The target is a carboxypeptidase from Apocrita, the group of wasps, bees and ants, and the sequence may cover just one domain. The site of interest takes in a helix, the strands beside it and nearby loops.

Target sequence: MTTICQILCPVARLCGISWPYVPVNRRRYAQGRDGIGPGDQEWGYTSVRPGAHMFWWLYYTTANVSSSYHEKPLIIWLQGGPSASSTGFGNFMELGPLDENLRPRNYTWVKYYNMLFIDNPVGTGFSYVDSSDLLAKSMNEIGADLLVCIKNFYEKFPEFSATPAYIVGESYGGKYTAEFAKVWYEARTEK

The binder is an antibody Fv, with this starting sequence: VH: QVQLVQSGAEVKKPGSSVKVSCKASGGTLSNYAISWVRQAPGQGLEWMGGILPILGMANYAQKFQGRVTITADESTSTAYMELSSLRSEDTAVYYCARERPLPGGIIILGVGGLDIWGQGTTVTVSS VL: QSALTQPASVSASPGQSITISCTGTSSDIGYYNFVSWYQQHPGKAPKLLIFDVSNRPSGVSHRFSGSKSGNTASLTISGLQAEDEADYYCASYTGGDYVVFGTGTKVTVL

The predicted pose of the binder on its target:
């Protein structure tokens, strides 16, 4: 179960799109450079716990830059509600470069910002667990999973370390943002 | 040194609206969160809402939801707060304030201490 | 969201120490470590004294210290001076309501 289409099947509309030129390659479900829509992008899974896999999707900004994408802010988007994913709802229904029918959106934040959509908690959107007993059971576990995902993101893309980052939640996503803030501060003060 | 300079005092009638400006001098509002806080005469501080100016994304305290609108203009480094359907109990001093980022330069509305305050704008609502 | 509870007033003589309490709930002060304290002199804007429970911004006297235990945050002013006479407010991140201030404490230097 390693193709981009299999990863995107929880967004059933996207599974109806033929991707004949997406090479079947084991690296694609771990991390990928190519994706749907305009501009440079990266996507992949972070193993936040054994058997728990959090999906993230980075769109580099399409704004004019003088030397690198990292000149523009990084917006980390956390969608609300256990049934509403960041990549499904925030990306395809609101702010991403393509709408839910895979058509260019006239208004998109990617024109101004680097956008990172994280499917939180595991088990929503493209994020998954190997068995249902591995689902996060508390807000504290949700925050811990997010911390692993975001720390791993900065390890993979260290150029963003000096870039201002905004963590933004919509609806129930505000609670995830608050929990991440708590866990992030605690991890920094313990180190 | 960055300063937040607010617009001047206003006298308003009940039922009208007021819009207060907050301009960064000696710096920018980009890469910060901006909060609006009011204080009625003889009363304490009350958080009304805040904005991430670079995103244009505002959030409000539940008490003010539906009456307050917070906006920002990055090109002028100015934030605005508009309060509609004014009542006499809206008579207060209105402050804008800048929030400190978290370690690593991460900005999350409401978690940072408010380290730079505007001078305050007195709004008087009377018939 | 209810304001955080502070004593209405505290007084002490110069050179003494005072502690101002700020009581919230297990959903705010008891859960998050995003508590700040502000000093306000009459007719002036508030000034940040403490952020993140116990951190002082540069330029704030070491006479001011902050802590918390359970659902209560505390501001301690040691070596009380005449210029410390002011109103003091705590604030806490609360998640869904973002920021809530305390009821305020008037400090009088006798």
């Amino acid at each position: 179960m390693t193709t981009i289409c299999q990863i995107l099947c929880p967004v059933a509309r996207l599974c109806g799109i033929s991707w004949p030129y997406v090479p079947v390659n084991r690296r694609r479900y771990a991390q990928g450079r190519d994706g749907i829509g305009p501009g440079d992008q990266e996507w992949g899974y972070t193993s936040v716990r054994p058997g728990a896999h959090m999906f993230w999707w980075l769109y580099y900004t399409t704004a004019n830059v003088s030397s690198s994408y990292h000149e523009k802010p990084l917006i980390i988007w956390l969608q609300g509600g256990p049934s509403a994913s960041s990549t499904g709802f925030g990306n395809f229904m609101e702010l991403g470069p393509l709408d839910e029918n895979l058509r260019p959106r006239n208004y998109t934040w990617v024109k101004y910002y680097n956008m990172l959509f994280i499917d939180n908690p595991v088990g929503t959107g493209f994020s998954y667990v190997d068995s249902s007993d591995l689902l996060a059971k508390s807000m504290n576990e949700i925050g811990a999973d997010l911390l692993v995902c975001i720390k791993n993101f900065y390890e993979k893309f260290p150029e963003f370390s000096a870039t201002p980052a905004y963590i933004v939640g919509e609806s129930y996503g505000g609670k995830y943002t608050a929990e991440f803030a708590k866990v992030w501060y605690e991890a920094r003060t313990e180190k | 040194q960055v300063q937040l300079v607010q617009s001047g005092a206003e006298v308003k009638k009940p039922g009208s609206s007021v819009k207060v400006s907050c301009k960064a001098s000696g710096g920018t509002l980009s890469n910060y969160a901006i909060s609006w806080v009011r204080q009625a005469p003889g009363q304490g501080l009350e958080w009304m809402g805040g904005i991430l100016p670079i995103l244009g994304m505002a959030n409000y305290a539940q008490k003010f939801q539906g009456r307050v609108t917070i906006t920002a203009d990055e090109s002028t480094s100015t934030a605005y707060m508009e309060l509609s359907s004014l009542r006499s109990e809206d008579t207060a001093v209105y402050y804008c304030a800048r929030e400190r980022p978290l370690p690593g330069g991460i900005i999350i509305l409401g978690v940072g201490g408010l380290d730079i305050w505007g001078q305050g704008t007195t709004v008087t609502v009377s018939s | 969201q209810s304001a955080l509870t502070q004593p209405a007033s505290v007084s002490a003589s110069p050179g003494q120490s005072i502690t101002i309490s700020c009581t919230g709930t297990s959903s705010d002060i008891g859960y998050y470590n995003f508590v700040s304290w502000y000093q306000q002199h009459p007719g002036k804007a508030p000034k940040l004294l403490i952020f993140d429970v116990s951190n002082r911004p540069s330029g704030v006297s070491h006479r001011f210290s902050g802590s918390k235990s359970g659902n209560t945050a505390s501001l301690t002013i040691s070596g009380l001076q005449a210029e410390d006479e002011a109103d003091y407010y705590c604030a806490s991140y609360t998640g869904g309501d973002y920021v809530v201030f305390g009821t305020g404490t008037k400090v009088t230097v006798l």

Each chain is numbered sequentially, not by an antibody scheme. Binder residues carry the label VH or VL, and unlabelled residues belong to the target. Every structure and outcome here is a model prediction, not an experimental result.

Each design is built on, and compared with, the best one so far, called the template. The first template is the starting Fv, which the model cannot place on the target with confidence.

## Design 1: VH Leu55Arg

VH Leu55Arg puts a long, positively charged side chain into CDR-H2. With the template's placement uncertain, the leucine has no known contacts. The predicted verdict is an impaired binder. The variant has no reliable placement either, so contacts cannot explain the drop, and the leucine stays.

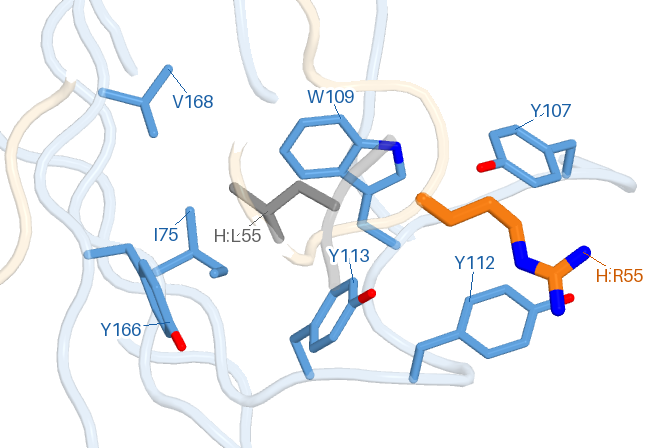
VH Leu55Arg near target Ile75, Trp109, Tyr112 and Tyr113, with the old side chain gray, the new one orange and target residues blue. Throughout, dashed lines are the polar contacts of just the one model drawn; the discussion ignores those that don't recur across predictions.

## Design 2: VL Tyr93Phe

VL Tyr93Phe removes the hydroxyl from a CDR-L3 ring whose contacts are likewise unknown. Judged against the template, the predicted effect on binding is a large improvement.

The Fv now settles into a defined position, with VL Phe93 resting on Ala178 in the helix. Alanine offers a small nonpolar surface, and a hydroxyl buried nearby would probably shed its water without finding a partner. This design becomes the template.

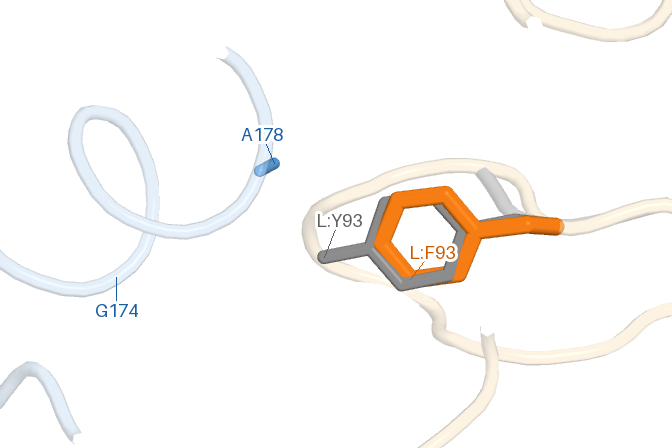
VL Tyr93Phe beside target Gly174 and Ala178.

## Design 3: VL Gly95Arg

VL Gly95Arg changes a CDR-L3 glycine that only grazes Ala178. It pushes predicted binding sharply downward, and the model can no longer place the Fv reliably. Arginine may be too bulky this close to the helix, or the loop may need a backbone shape that glycine allows. The glycine is kept.

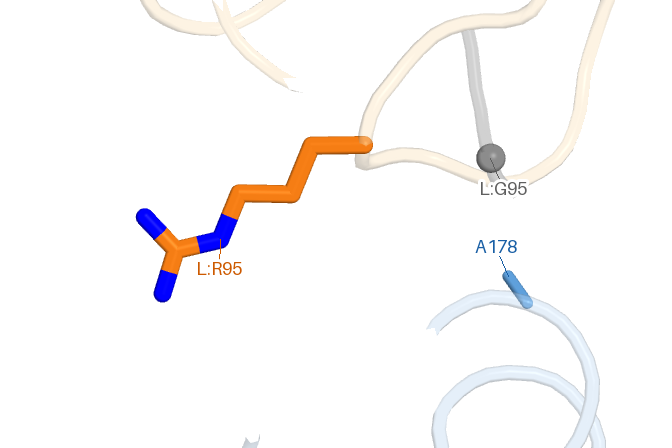
VL Gly95Arg beside target Ala178.

## Design 4: VL Asp97Val/Tyr98His

VL Asp97Val/Tyr98His alters neighboring CDR-L3 residues, neither of which touches the target consistently. The pair is expected to strengthen the complex.

VL Val97 lies against Gly174, while VL His98 still makes no lasting contact. A nonpolar group may suit the surface around that glycine better than a carboxylate, but the changes arrive together and neither can take the credit alone. Both enter the template.

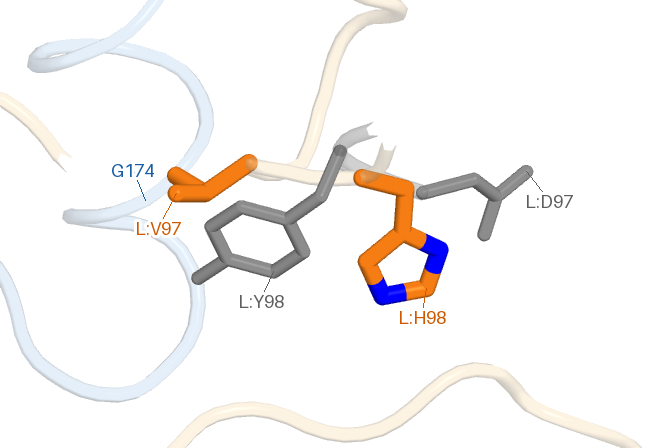
VL Asp97Val/Tyr98His, shown with target Gly174.

## Design 5: VL Phe34Leu

VL Phe34Leu replaces a CDR-L1 ring that sits against Ala181, Lys182 and Tyr185 on the helix. The computed effect on binding is strongly detrimental, and the binding position becomes uncertain. Leucine is also hydrophobic, so the likely problem is shape: a smaller, branched side chain may not span these helical turns as a flat ring does. The phenylalanine stays.

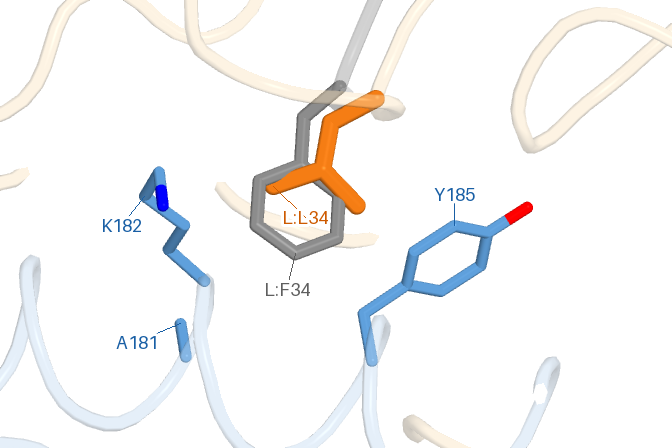
VL Phe34Leu beside target Ala181, Lys182 and Tyr185.

## Design 6: VH Gly105Ile/Ile107Pro

VH Gly105Ile/Ile107Pro changes the stretch of CDR-H3 that pairs with a target strand. VH Gly105 hydrogen-bonds to Ala165, backbone to backbone. VH Ile107 does the same with Ala165 and Ile167, and its side chain leans on Tyr166. The model's verdict is a severely impaired binder.

No dependable complex remains. Proline lacks the backbone NH used in strand pairing, which makes it a natural suspect, although the branched isoleucine at VH 105 could also strain the loop. Neither change is kept.

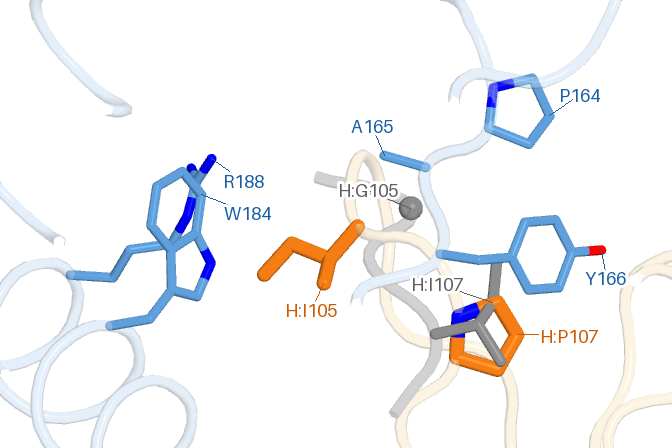
VH Gly105Ile/Ile107Pro near target Pro164, Ala165, Tyr166 and Trp184.

## Design 7: VH Gly105Asn

VH Gly105Asn gives a small polar side chain to the glycine that bonds with the Ala165 backbone. Compared with the template, predicted binding improves.

That hydrogen bond survives, and the new contacts appear elsewhere: VH Tyr32 makes a backbone hydrogen bond to Tyr166, and VH Ile107 reaches Pro164. Asparagine tolerates many of the turn shapes that glycine adopts while being less flexible, so it may steady the loop. This design is the new template.

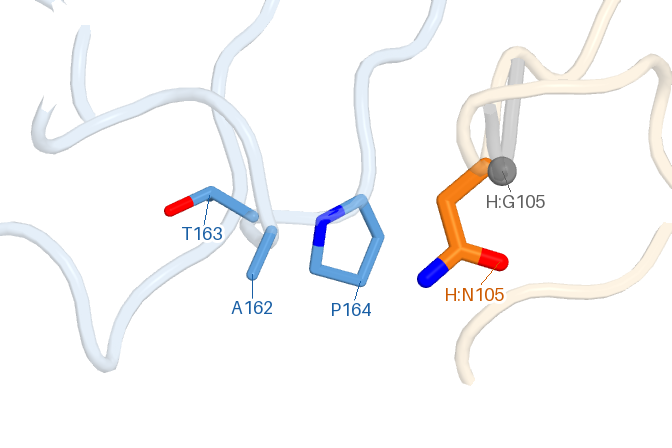
VH Gly105Asn near target Ala162, Thr163 and Pro164.

## Design 8: VH Ile106Trp

VH Ile106Trp enlarges a CDR-H3 residue nestled against Ile167 and Trp184, between strand and helix. The change is expected to weaken the complex.

The tryptophan keeps those partners, touches Phe180 and Tyr154, and hydrogen-bonds to the latter. However, VH Leu102 and VH Ile108 both leave Ala181, and VH Pro103 trades its backbone hydrogen bond to Trp184 for simple packing. The large ring probably displaces the loop, showing that one residue's extra contacts can cost its neighbors more. The isoleucine stays.

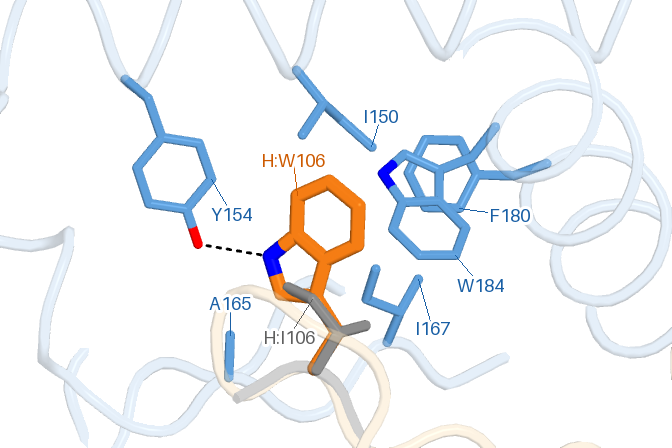
VH Ile106Trp among target Tyr154, Ile167, Phe180 and Trp184.

## Design 9: VH Leu55Arg

VH Leu55Arg returns on the current template, where the leucine lies against Ile75, Trp109 and Tyr113. The predicted effect on binding is neutral.

The arginine leaves that hydrophobic patch to rest on Tyr112 and hydrogen-bond with it. VH Ile54 picks up Ile75 but loses Pro73 and its backbone hydrogen bond to Tyr113, while VH Pro53 meets Tyr166. Gains and losses appear to cancel. Since this change lowered predicted binding in the starting Fv, its effect seems to depend on the background. The template is unchanged.

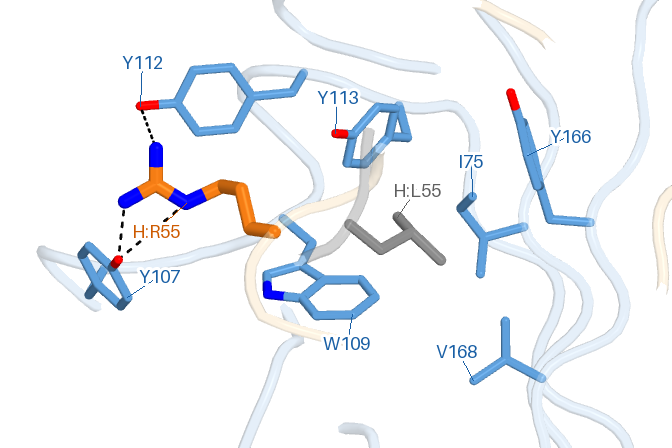
VH Leu55Arg near target Ile75, Trp109, Tyr112 and Tyr113.

## Design 10: VL Phe34Tyr

VL Phe34Tyr adds a hydroxyl to the ring covering Ala181, Lys182 and Tyr185. The predicted verdict is an equivalent binder.

The tyrosine still touches Ala181 and Tyr185 and hydrogen-bonds to the Ala181 backbone. Its contact with Lys182 disappears, as does that of VH Leu102 with Ala181. Taken with the leucine result, this suggests that the aromatic ring is what matters. The template retains phenylalanine.

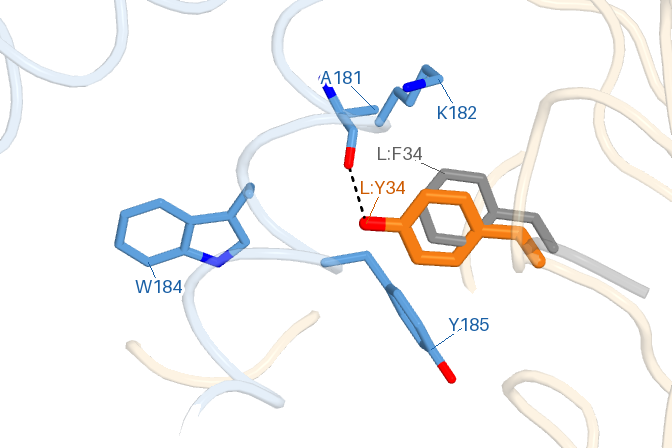
VL Phe34Tyr beside target Ala181, Lys182 and Tyr185.

## Design 11: VH Ile107Thr/VL Phe93Asp

VH Ile107Thr/VL Phe93Asp makes both positions more polar. The isoleucine pairs with the backbone of Ala165 and Ile167 and touches Pro164 and Tyr166, while the phenylalanine covers Ala178. Relative to the template, the computed effect is a reduction in binding.

VH Thr107 preserves the strand pairing and the Tyr166 contact but loses Pro164, and VL Asp93 only brushes Ala178. VH Tyr32 loses its hydrogen bond to Tyr166, though VH Val111 gains Ala181. Reduced hydrophobic contact is a plausible cause, but the blame cannot be divided between the changes. Both are dropped.

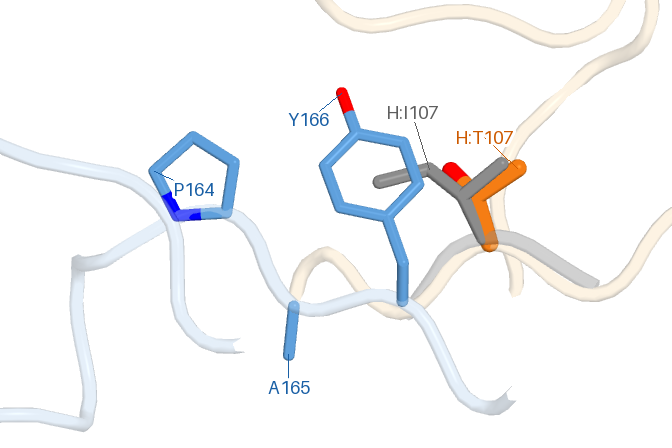
VH Ile107Thr beside target Pro164, Ala165 and Tyr166.

## Design 12: VH Pro103Leu

VH Pro103Leu changes a CDR-H3 proline that rests on Arg188 and makes a backbone hydrogen bond to Trp184. Predicted binding barely moves.

The leucine touches Tyr185 and Arg188 but gives up the hydrogen bond. VH Leu102 gains Tyr185, and VH Asn105 bonds to the backbone of Ser161 and Thr163. Meanwhile, VH Tyr32 loses its bond to Tyr166 and VH Ile108 leaves Thr177. The loop seems to find a comparable fit, and the proline stays.

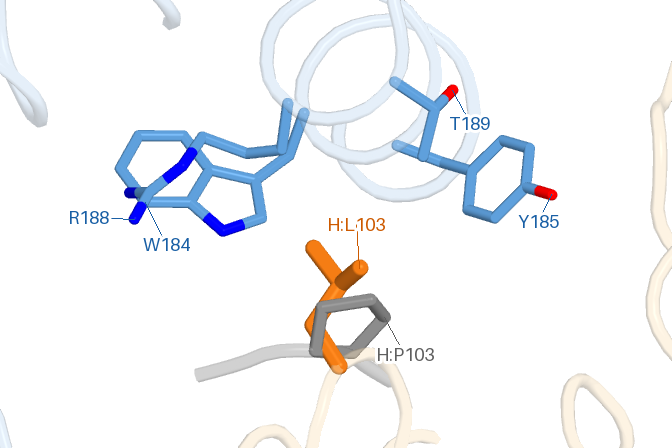
VH Pro103Leu near target Trp184, Tyr185 and Arg188.

## Design 13: VH Met57Asn

VH Met57Asn shortens a CDR-H2 side chain that contacts Trp77, Trp109 and Val168. The change is expected to leave the strength of the complex about the same.

The asparagine merely skims Val168, so the contacts alone would suggest a loss. Perhaps this packing contributes little while the rest of the interface holds. The methionine remains.

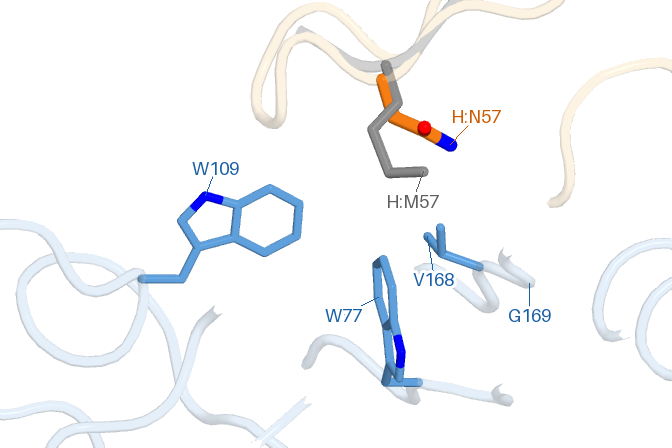
VH Met57Asn near target Trp77, Trp109 and Val168.

## Design 14: VH Pro103Glu

VH Pro103Glu places a negative charge where the proline meets Trp184 and Arg188. The modelled effect on binding is neutral.

The glutamate keeps the backbone hydrogen bond to Trp184 and lies against Arg188, but no salt bridge appears. With proline, leucine and glutamate faring alike, this position seems indifferent to side-chain chemistry. The template stands.

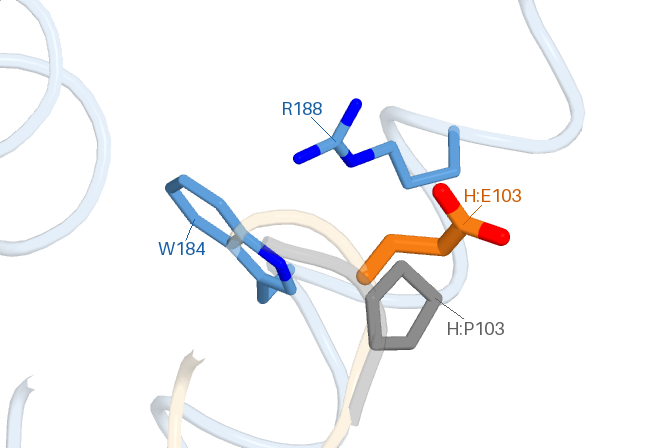
VH Pro103Glu beside target Trp184 and Arg188.

## The resulting Fv

The best design is design 7, which carries VH Gly105Asn and VL Tyr93Phe/Asp97Val/Tyr98His. Its predicted binding is far better than that of the starting Fv, and its interface is modelled with confidence.

Final sequence: VH: QVQLVQSGAEVKKPGSSVKVSCKASGGTLSNYAISWVRQAPGQGLEWMGGILPILGMANYAQKFQGRVTITADESTSTAYMELSSLRSEDTAVYYCARERPLPGNIIILGVGGLDIWGQGTTVTVSS VL: QSALTQPASVSASPGQSITISCTGTSSDIGYYNFVSWYQQHPGKAPKLLIFDVSNRPSGVSHRFSGSKSGNTASLTISGLQAEDEADYYCASFTGGVHVVFGTGTKVTVL

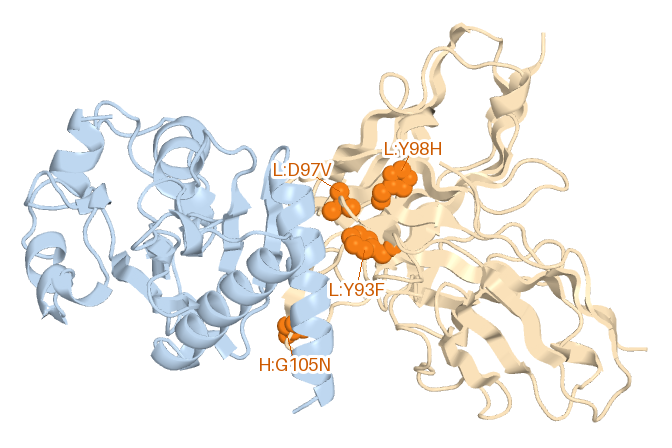
The whole final complex, with the target pale blue, the binder pale orange and the side chains that differ from the start as orange spheres.

## What this target wants

The predictions favor a CDR-H3 that pairs backbone to backbone with Ala165 and Ile167 and sets isoleucines at VH 106 to 108 against the strand and helix. Asparagine is preferred to glycine at VH 105. Along the helix, they favor an aromatic ring at VL 34, phenylalanine at VL 93 and glycine at VL 95, with VL Val97 and VL His98 supported as a pair.

CDR-H2 covers the hydrophobic patch around Ile75 and Trp109, but VH 55 and VH 57 accept the polar replacements tried once the Fv is well placed. VH 103 is also permissive.

The predictions argue against tryptophan at VH 106, leucine at VL 34, tyrosine at VL 93 and arginine at VL 95. On the evidence of paired changes, they also discourage proline in the strand-pairing segment and polar replacements for the hydrophobic side chains at VH 107 and VL 93.